Reshaping a minibinder against a DUF4224 protein

The starting design is a 94-residue helical minibinder, and modelling finds no settled way for it to sit on its target, a DUF4224 domain-containing protein from Betaproteobacteria. Every structure and outcome here is a computational prediction, and none comes from an assay.

Target sequence: MSTPIFLTNDEISHLTARKNKGAQIDALRRMGLPFFVNATGHPVVTRAAIEGGFKARQEAANVWTPQVLKTA

Starting binder sequence: SARRFRRKVRELVALMRRKGVSKRVVRIYERLGRIVLKAGSASVQTTFATALQYIIDKLAKGELSEAELLDAARQMVDAFREHSPGVPVNVFNN

A model of the two together, with the target as the first chain:
């Protein structure tokens, strides 16, 4: 009944024009969209971020930690 | 990000109370908020703040039922479990 809050795998593939999860993550990062990566390495993106949540995009950019800052 | 996420939790809780949403559903969202603040990364908190804003907007317009609020909480719990499978997420009890 309810609309899914998060994009499906197919929707993410359509959005990024990529089928590989690593390529999808790279594309999402370049787009500046808020997302996180789950334990299986797949991106998780809200539908609201695509429907024009300008405030959400701004907050994601402010708090997102670039990969280069991760010291493994 | 934690500040924004916490603010969105508070906004949604206040709105649910004004709309007469059951105390059970309100407490589910409060418990989920605590878990995400304690154990969620900044990117999880930001992504979930976006989801909460969507829920706030729909509820304010009268476009969400209590059943849909509960379903939205389940979707967020499922997504959080996929991010942090070792963190217990026990928000639907009592």
């Amino acid at each position: 009944m309810s609309t899914p809050i998060f994009l499906t795998n197919d929707e993410i593939s359509h959005l990024t024009a990529r089928k590989n999860k690593g390529a999808q993550i790279d594309a999402l990062r370049r787009m500046g969209l808020p997302f996180f990566v789950n334990a299986t390495g797949h991106p998780v993106v809200t539908r609201a971020a695509i429907e024009g949540g300008f405030k959400a995009r701004q907050e994601a950019a402010n708090v997102w930690t670039p990969q280069v800052l991760k010291t493994a | 990000s934690a500040r924004r996420f916490r603010r969105k939790v508070r906004e949604l809780v206040a709105l649910m109370r004004r709309k007469g949403v059951s105390k059970r559903v309100v407490r589910i969202y409060e418990r989920l908020g605590r878990i995400v603040l304690k154990a969620g990364s900044a990117s999880v908190q930001t992504t979930f703040a976006t989801a909460l804003q969507y829920i706030i907007d729909k509820l304010a317009k009268g476009e969400l039922s209590e059943a849909e609020l509960l379903d939205a909480a389940r979707q967020m719990v499922d997504a959080f479990r996929e991010h942090s499978p070792g963190v217990p997420v026990n928000v639907f009890n009592n």

Each round makes one or more substitutions in the working design, meaning the best binder so far, and compares the variant with it. The substituted residues always belong to the binder.

Round 1. Q: Does Ser1 to Asn do anything to binding at all? A: Not really, it is predicted to be neutral. One small polar side chain replaces another in the loop at the start of the binder. Neither version has a reliable placement on the target, and the starting design stays.

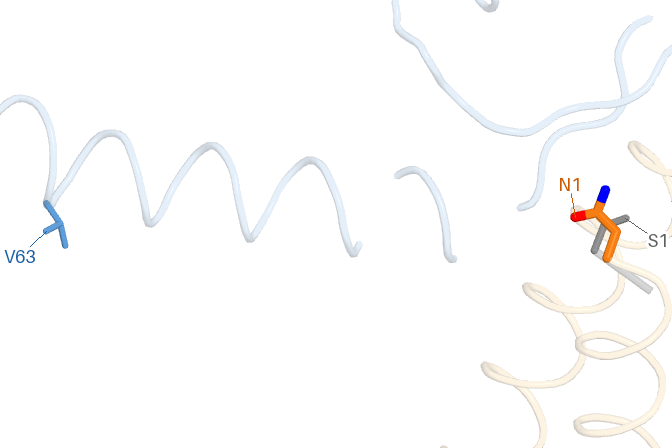
Ser1 to Asn near target Val63, with the old side chain in gray, the new one in orange and the target in blue. In every panel, a dashed line is a polar contact in that particular model; only those that persist from model to model count as bonds in the text.

Round 2. Q: Does the variant with Arg4 to His and Phe48 to Trp outperform the working design? A: No, it is predicted to underperform. Helix 1 gives up a dependable positive charge and helix 3 gains a larger aromatic ring. With neither design docked convincingly, contacts cannot explain the decline, and both substitutions are dropped.

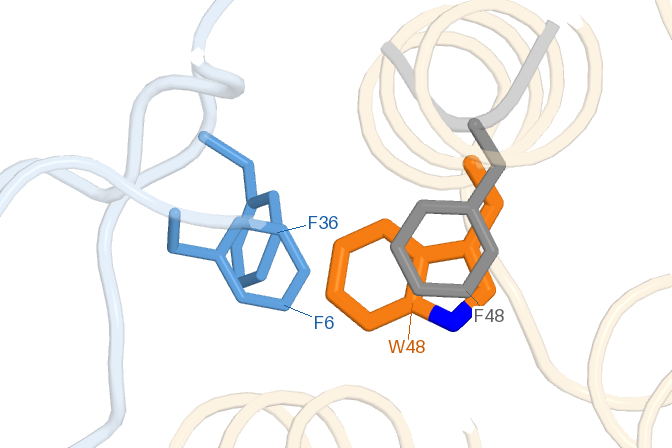
Phe48 to Trp, shown with target Phe6 and Phe36.

Round 3. Q: Would you keep Thr47 to Val or drop it? A: Keep it; predicted binding improves greatly. The binder now takes up a definite position, with Val47 on helix 3 resting against target Pro34, Phe35 and Phe36. Valine has nearly the shape of threonine but carries a methyl in place of the hydroxyl, which probably spares the cost of burying a polar group on this greasy patch. This becomes the working design.

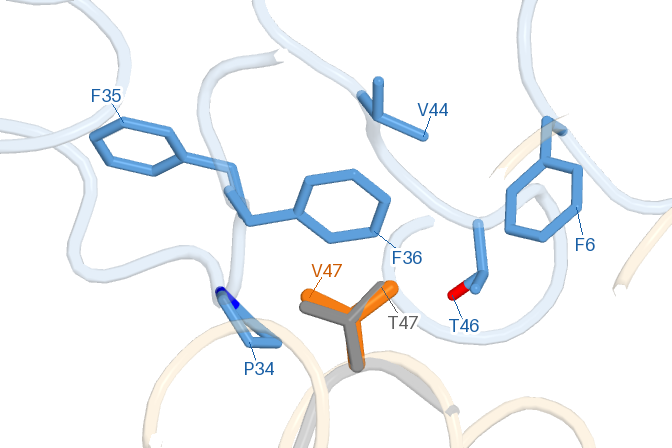
Thr47 to Val among target residues including Pro34, Phe35 and Phe36.

Round 4. Q: Do Ser43 to Val and Glu68 to Met weaken binding? A: Yes, the prediction is far worse. Beforehand, Ser43 on helix 3 lies against target Phe36 and Glu68 on helix 4 against target Met1. Afterwards the binder has no clear placement. Both new side chains are more hydrophobic, so extra grease alone seems insufficient, though the blame cannot be divided between them.

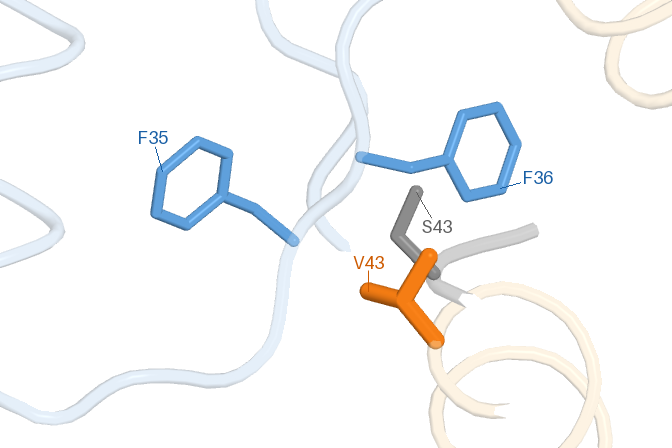
Ser43 to Val beside target Phe35 and Phe36.

Round 5. Q: Does Thr50 to Ile make any difference to binding? A: Yes, it strengthens it in the model. Thr50 on helix 3 meets target Ala48 and Ala49, whereas isoleucine reaches target Pro34 and Thr46. The larger nonpolar side chain plausibly extends the hydrophobic contact around binder Val47, one turn away. Binder Ala72 loses touch with target Ile5, but the variant still becomes the working design.

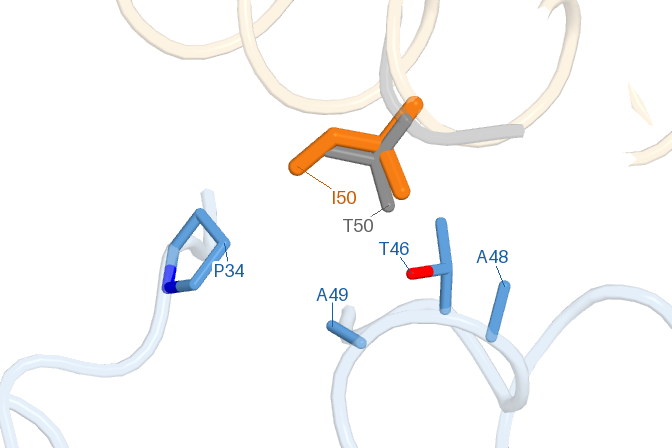
Thr50 to Ile with target Pro34, Thr46, Ala48 and Ala49.

Round 6. Q: Does the Gln75 to Phe variant outperform the working design? A: No, it is predicted to fall far short. Gln75 on helix 4 hydrogen bonds to the backbone of target Thr3 and Ile5 while also leaning on that isoleucine. A phenyl ring cannot make those bonds and needs more room, either of which may explain why the variant no longer docks reliably.

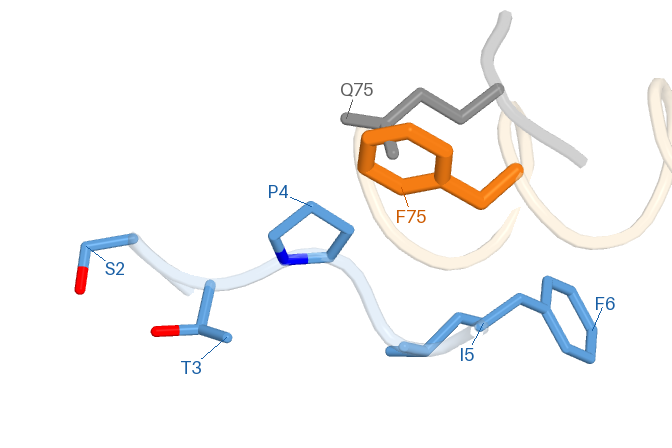
Gln75 to Phe alongside the target stretch from Ser2 to Phe6.

Round 7. Q: Would you keep or drop Phe48 to Trp together with Tyr54 to Leu? A: Drop the pair; computed binding suffers badly. On helix 3, Phe48 nestles against target Phe6 and Phe36, and Tyr54 meets target Thr3 and Ala48. The variant loses its defined position. Tryptophan may crowd the aromatic cluster and leucine may lack tyrosine's reach, but this round cannot separate the two effects.

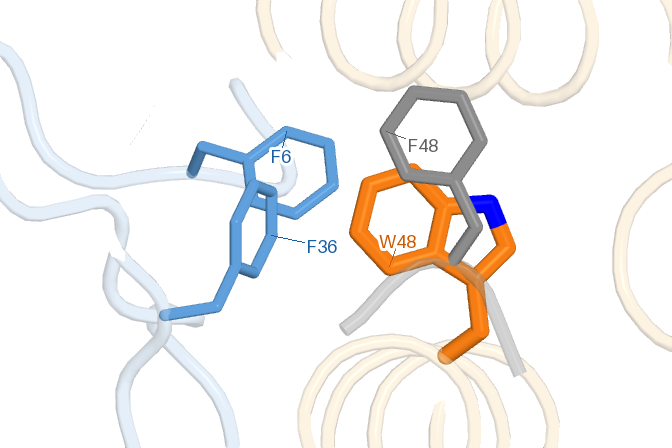
Phe48 to Trp next to the rings of target Phe6 and Phe36.

Round 8. Q: Do Val13 to Ala and Glu82 to Lys weaken binding? A: No, they are predicted to strengthen it. Position 13 on helix 1 makes no lasting target contact in either form. Position 82 on helix 4 keeps its backbone hydrogen bond to the backbone of target Ala39. These contacts do not explain the gain, which could come from the charge reversal or from packing within the binder. Both substitutions join the working design.

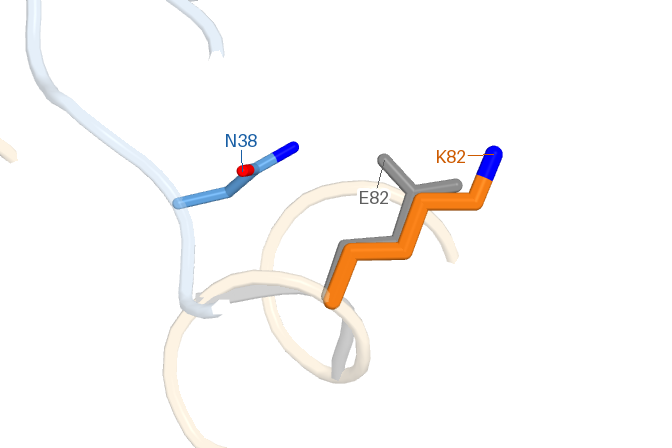
Glu82 to Lys near target Asn38.

Round 9. Q: Does Asp71 to Ser do anything to binding? A: Not really, the prediction is about the same. Asp71 on helix 4 only grazes target Met1, and serine just brushes target Ser2. So marginal a contact seems to have little need of the charge. The working design keeps Asp71.

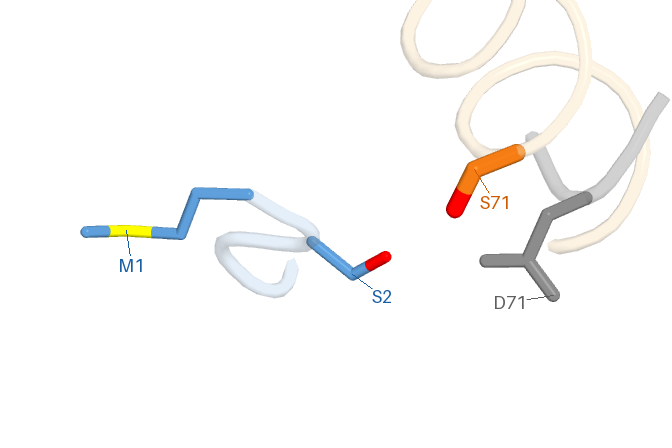
Asp71 to Ser with target Met1 and Ser2.

Round 10. Q: Does the Tyr29 to Trp variant outperform the working design? A: No, they are expected to perform alike. Neither ring on helix 2 engages the target consistently. Elsewhere, binder Met76 gains a contact with target Ile5 while binder Gln75 loses one with target Pro4, to no evident net effect. Tyr29 stays.

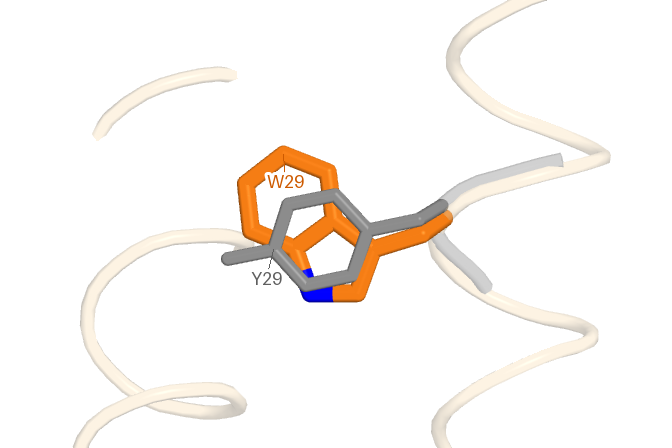
Tyr29 to Trp, with no target residue close enough to draw.

Round 11. Q: Would you keep Tyr54 to Ile or drop it? A: Drop it; modelled binding suffers greatly. In the working design, Tyr54 now spans target Ile5 and Ala48, and isoleucine holds on to only the alanine. Binder Ile50 also loses a contact it has by now made with target Ala49, although binder Leu64 picks up target Met1. The long aromatic side chain probably bridges two parts of the target that a shorter one cannot.

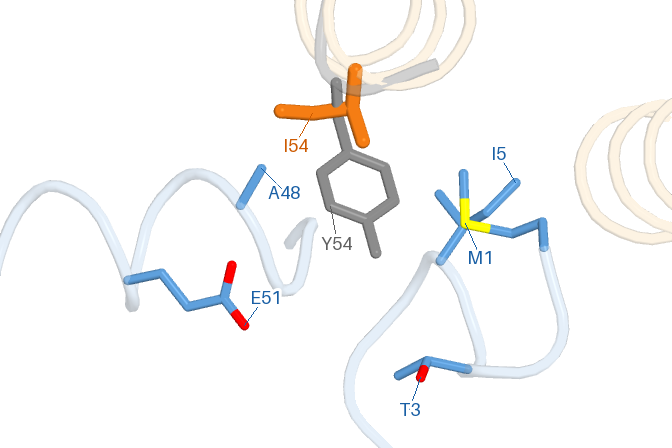
Tyr54 to Ile amid target residues including Thr3, Ile5 and Ala48.

Round 12. Q: Does Val44 to Ile weaken binding? A: No, predicted binding looks unaffected. Both side chains sit against target Phe36 from helix 3, so there appears to be room for another carbon. Binder His83 loses its contact with target Asn38 at no obvious cost. The working design retains valine.

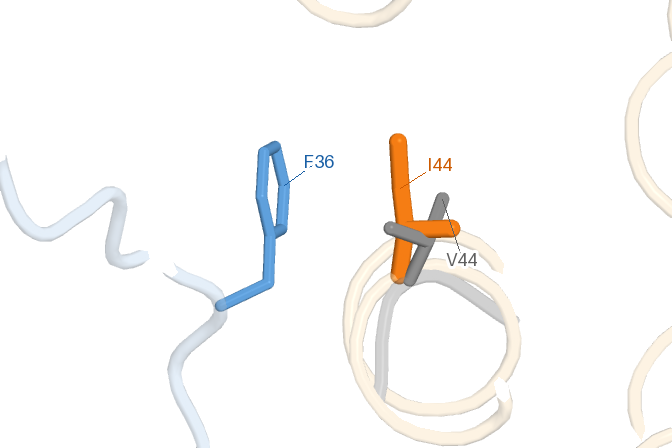
Val44 to Ile on the binder, beside target Phe36.

Round 13. Q: Do Thr46 to Trp and Val47 to Phe change binding at all? A: Yes, they weaken it sharply in the prediction. Binder Thr46 only skims target Pro34, while its helix 3 neighbour Val47 fits against target Pro34, Phe35 and Phe36. With two large rings there, the binder finds no dependable placement. Crowding is a likely cause, though neither substitution is tested alone.

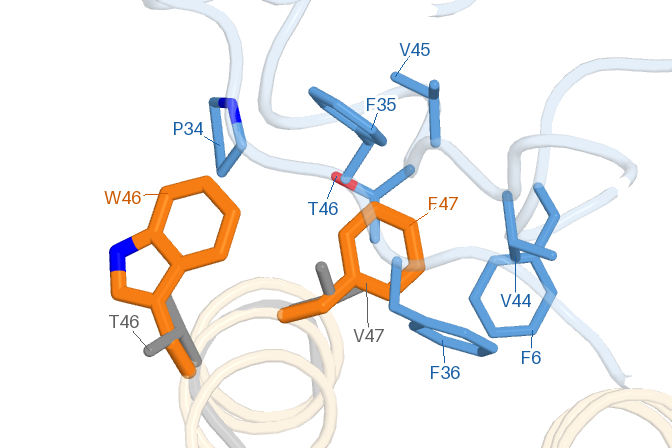
Thr46 to Trp and Val47 to Phe, overlaid on the earlier design's pose, with target residues including Pro34, Phe35 and Phe36.

Round 14. Q: Does the Val47 to Ile variant outperform the working design? A: No, it is predicted to underperform by a wide margin. Isoleucine touches the same target residues as valine, Pro34, Phe35 and Phe36, so the contacts alone do not account for the loss. The likely reading is a site so snug that even one added carbon spoils the fit.

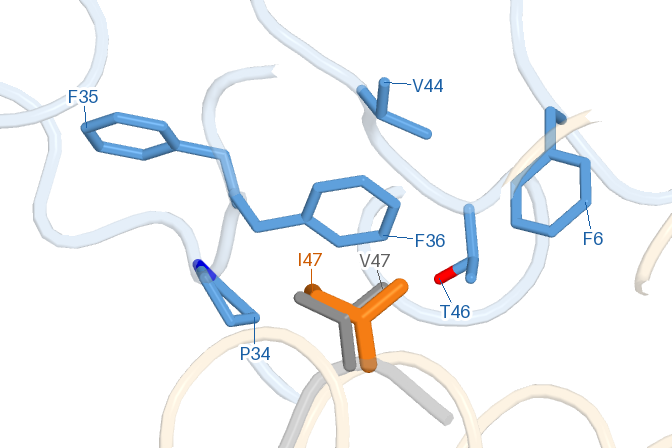
Val47 to Ile facing target Pro34, Phe35, Phe36 and their neighbours.

Round 15. Q: Would you keep or drop Tyr54 to Ile combined with Glu68 to Gln? A: Drop it; predicted binding is far poorer. Ile54 again reaches target Ala48 but misses target Ile5. Gln68 stays against target Met1 and adds a hydrogen bond between their backbones. Meanwhile, binder Ile50, Met76 and His83 part from target Ala49, Phe6 and Asn38, respectively. Tyr54 to Ile is already damaging alone, and the new bond does not rescue it.

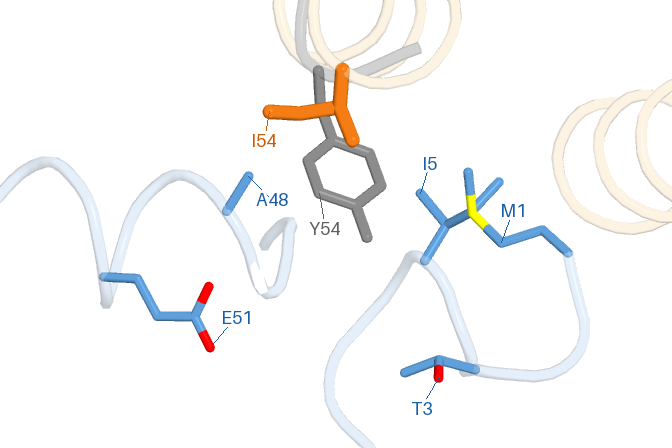
Tyr54 to Ile, with target residues including Met1, Ile5 and Ala48.

Round 16. Q: Does Pro85 to Asp weaken binding? A: Yes, severely, according to the model. Pro85, in the loop after helix 4, rests on target Ala39, which aspartate hardly reaches. Binder His83 also slips off target Asn38. Proline probably offers both a nonpolar surface and a stiffer loop, and a charged, more flexible residue gives neither.

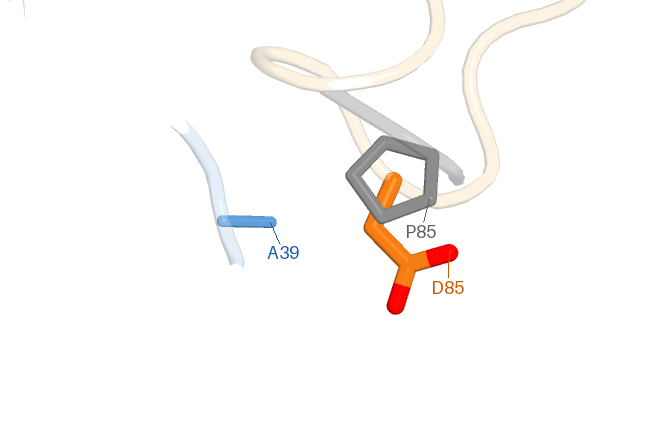
Pro85 to Asp beside target Ala39.

Round 17. Q: Do Ser43 to Phe and Val47 to Lys do anything to binding? A: Yes, they are predicted to weaken it greatly. Both original residues touch target Phe36, with Val47 also covering target Pro34 and Phe35, and the variant has no settled position. A charge in that hydrophobic site is a natural suspect, but the bulky ring at binder position 43 could contribute too.

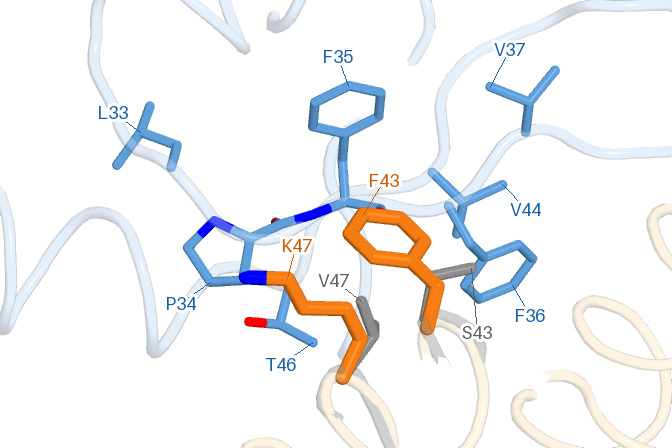
Ser43 to Phe and Val47 to Lys, overlaid on the earlier design's pose, with target residues including Pro34, Phe35 and Phe36.

Round 18. Q: Does the Val44 to Lys variant outperform the working design? A: No, its computed binding is much weaker. Lysine still lies against target Phe36, and binder His83 even gains a hydrogen bond to the backbone of target Val37. Since isoleucine is tolerated here, the trouble is probably a long, charged side chain where a branched hydrophobic one covers the ring.

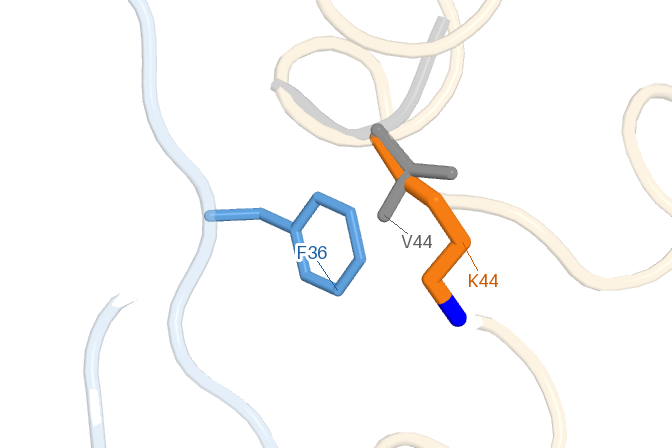
Val44 to Lys on the binder, next to target Phe36.

Round 19. Q: Would you keep or drop Asp71 to Val with His83 to Met? A: Drop them; expected binding suffers heavily. On helix 4, Asp71 makes only glancing contact with target Met1, whereas His83 lies against target Phe36 and Asn38. The variant cannot be placed with confidence. Losing the histidine ring seems the likelier cause, given that position 71 accepts serine, but valine there is not tested separately.

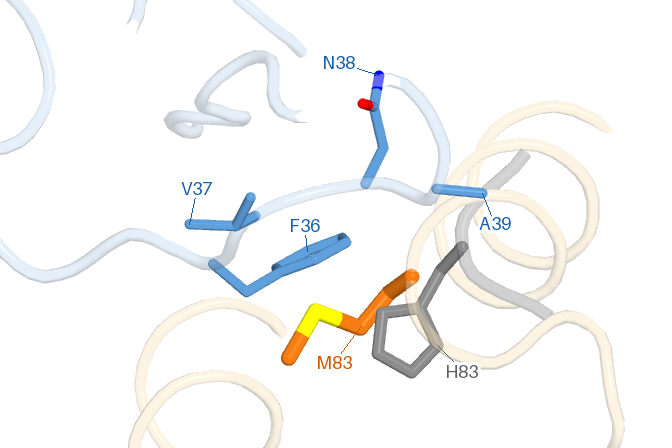
His83 to Met with target Phe36, Val37, Asn38 and Ala39.

The best design overall is the one from round 8, carrying Val13 to Ala, Thr47 to Val, Thr50 to Ile and Glu82 to Lys. It is predicted to bind far better than the start, through a confidently modelled interface built mainly from helices 3 and 4.

Final binder sequence: SARRFRRKVRELAALMRRKGVSKRVVRIYERLGRIVLKAGSASVQTVFAIALQYIIDKLAKGELSEAELLDAARQMVDAFRKHSPGVPVNVFNN

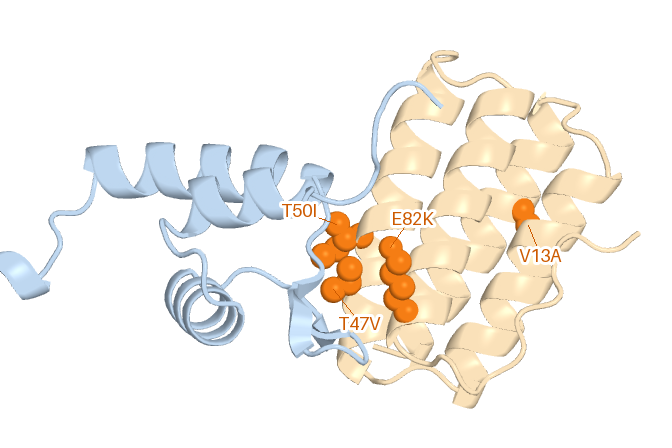
The whole final complex, with the target in pale blue, the binder in pale orange and the side chains that differ from the start as orange spheres.

So what does this target want? The predictions favor a closely fitted hydrophobic face on helix 3, laid over target Phe6, Pro34, Phe35 and Phe36. Binder position 47 is especially exacting: valine does far better than either polar threonine or slightly larger isoleucine. Around it on the binder, they favor isoleucine at 50, valine or isoleucine at 44, and tyrosine at 54 to span target Ile5 and Ala48. Binder Ser43 and Phe48 also look worth keeping, though the evidence comes only from paired substitutions.

Along helix 4 and the following loop, the predictions favor Gln75 for hydrogen bonding to the target backbone, Pro85 against target Ala39 and, less certainly, His83 against target Phe36 and Asn38. Binder Glu68 meets target Met1, while binder Ala72, Met76 and Ala79 cover target Ile5 and Phe6. Binder Lys82 bonds through its backbone and is favored only as a pair with Ala13.

The changes to avoid, as modelled, are extra bulk or polarity at binder position 47, lysine at 44, aspartate at 85, a shorter aliphatic side chain at 54 and phenylalanine at 75. Added hydrophobicity appears to help only where the shape fits and no hydrogen bond to the target is given up.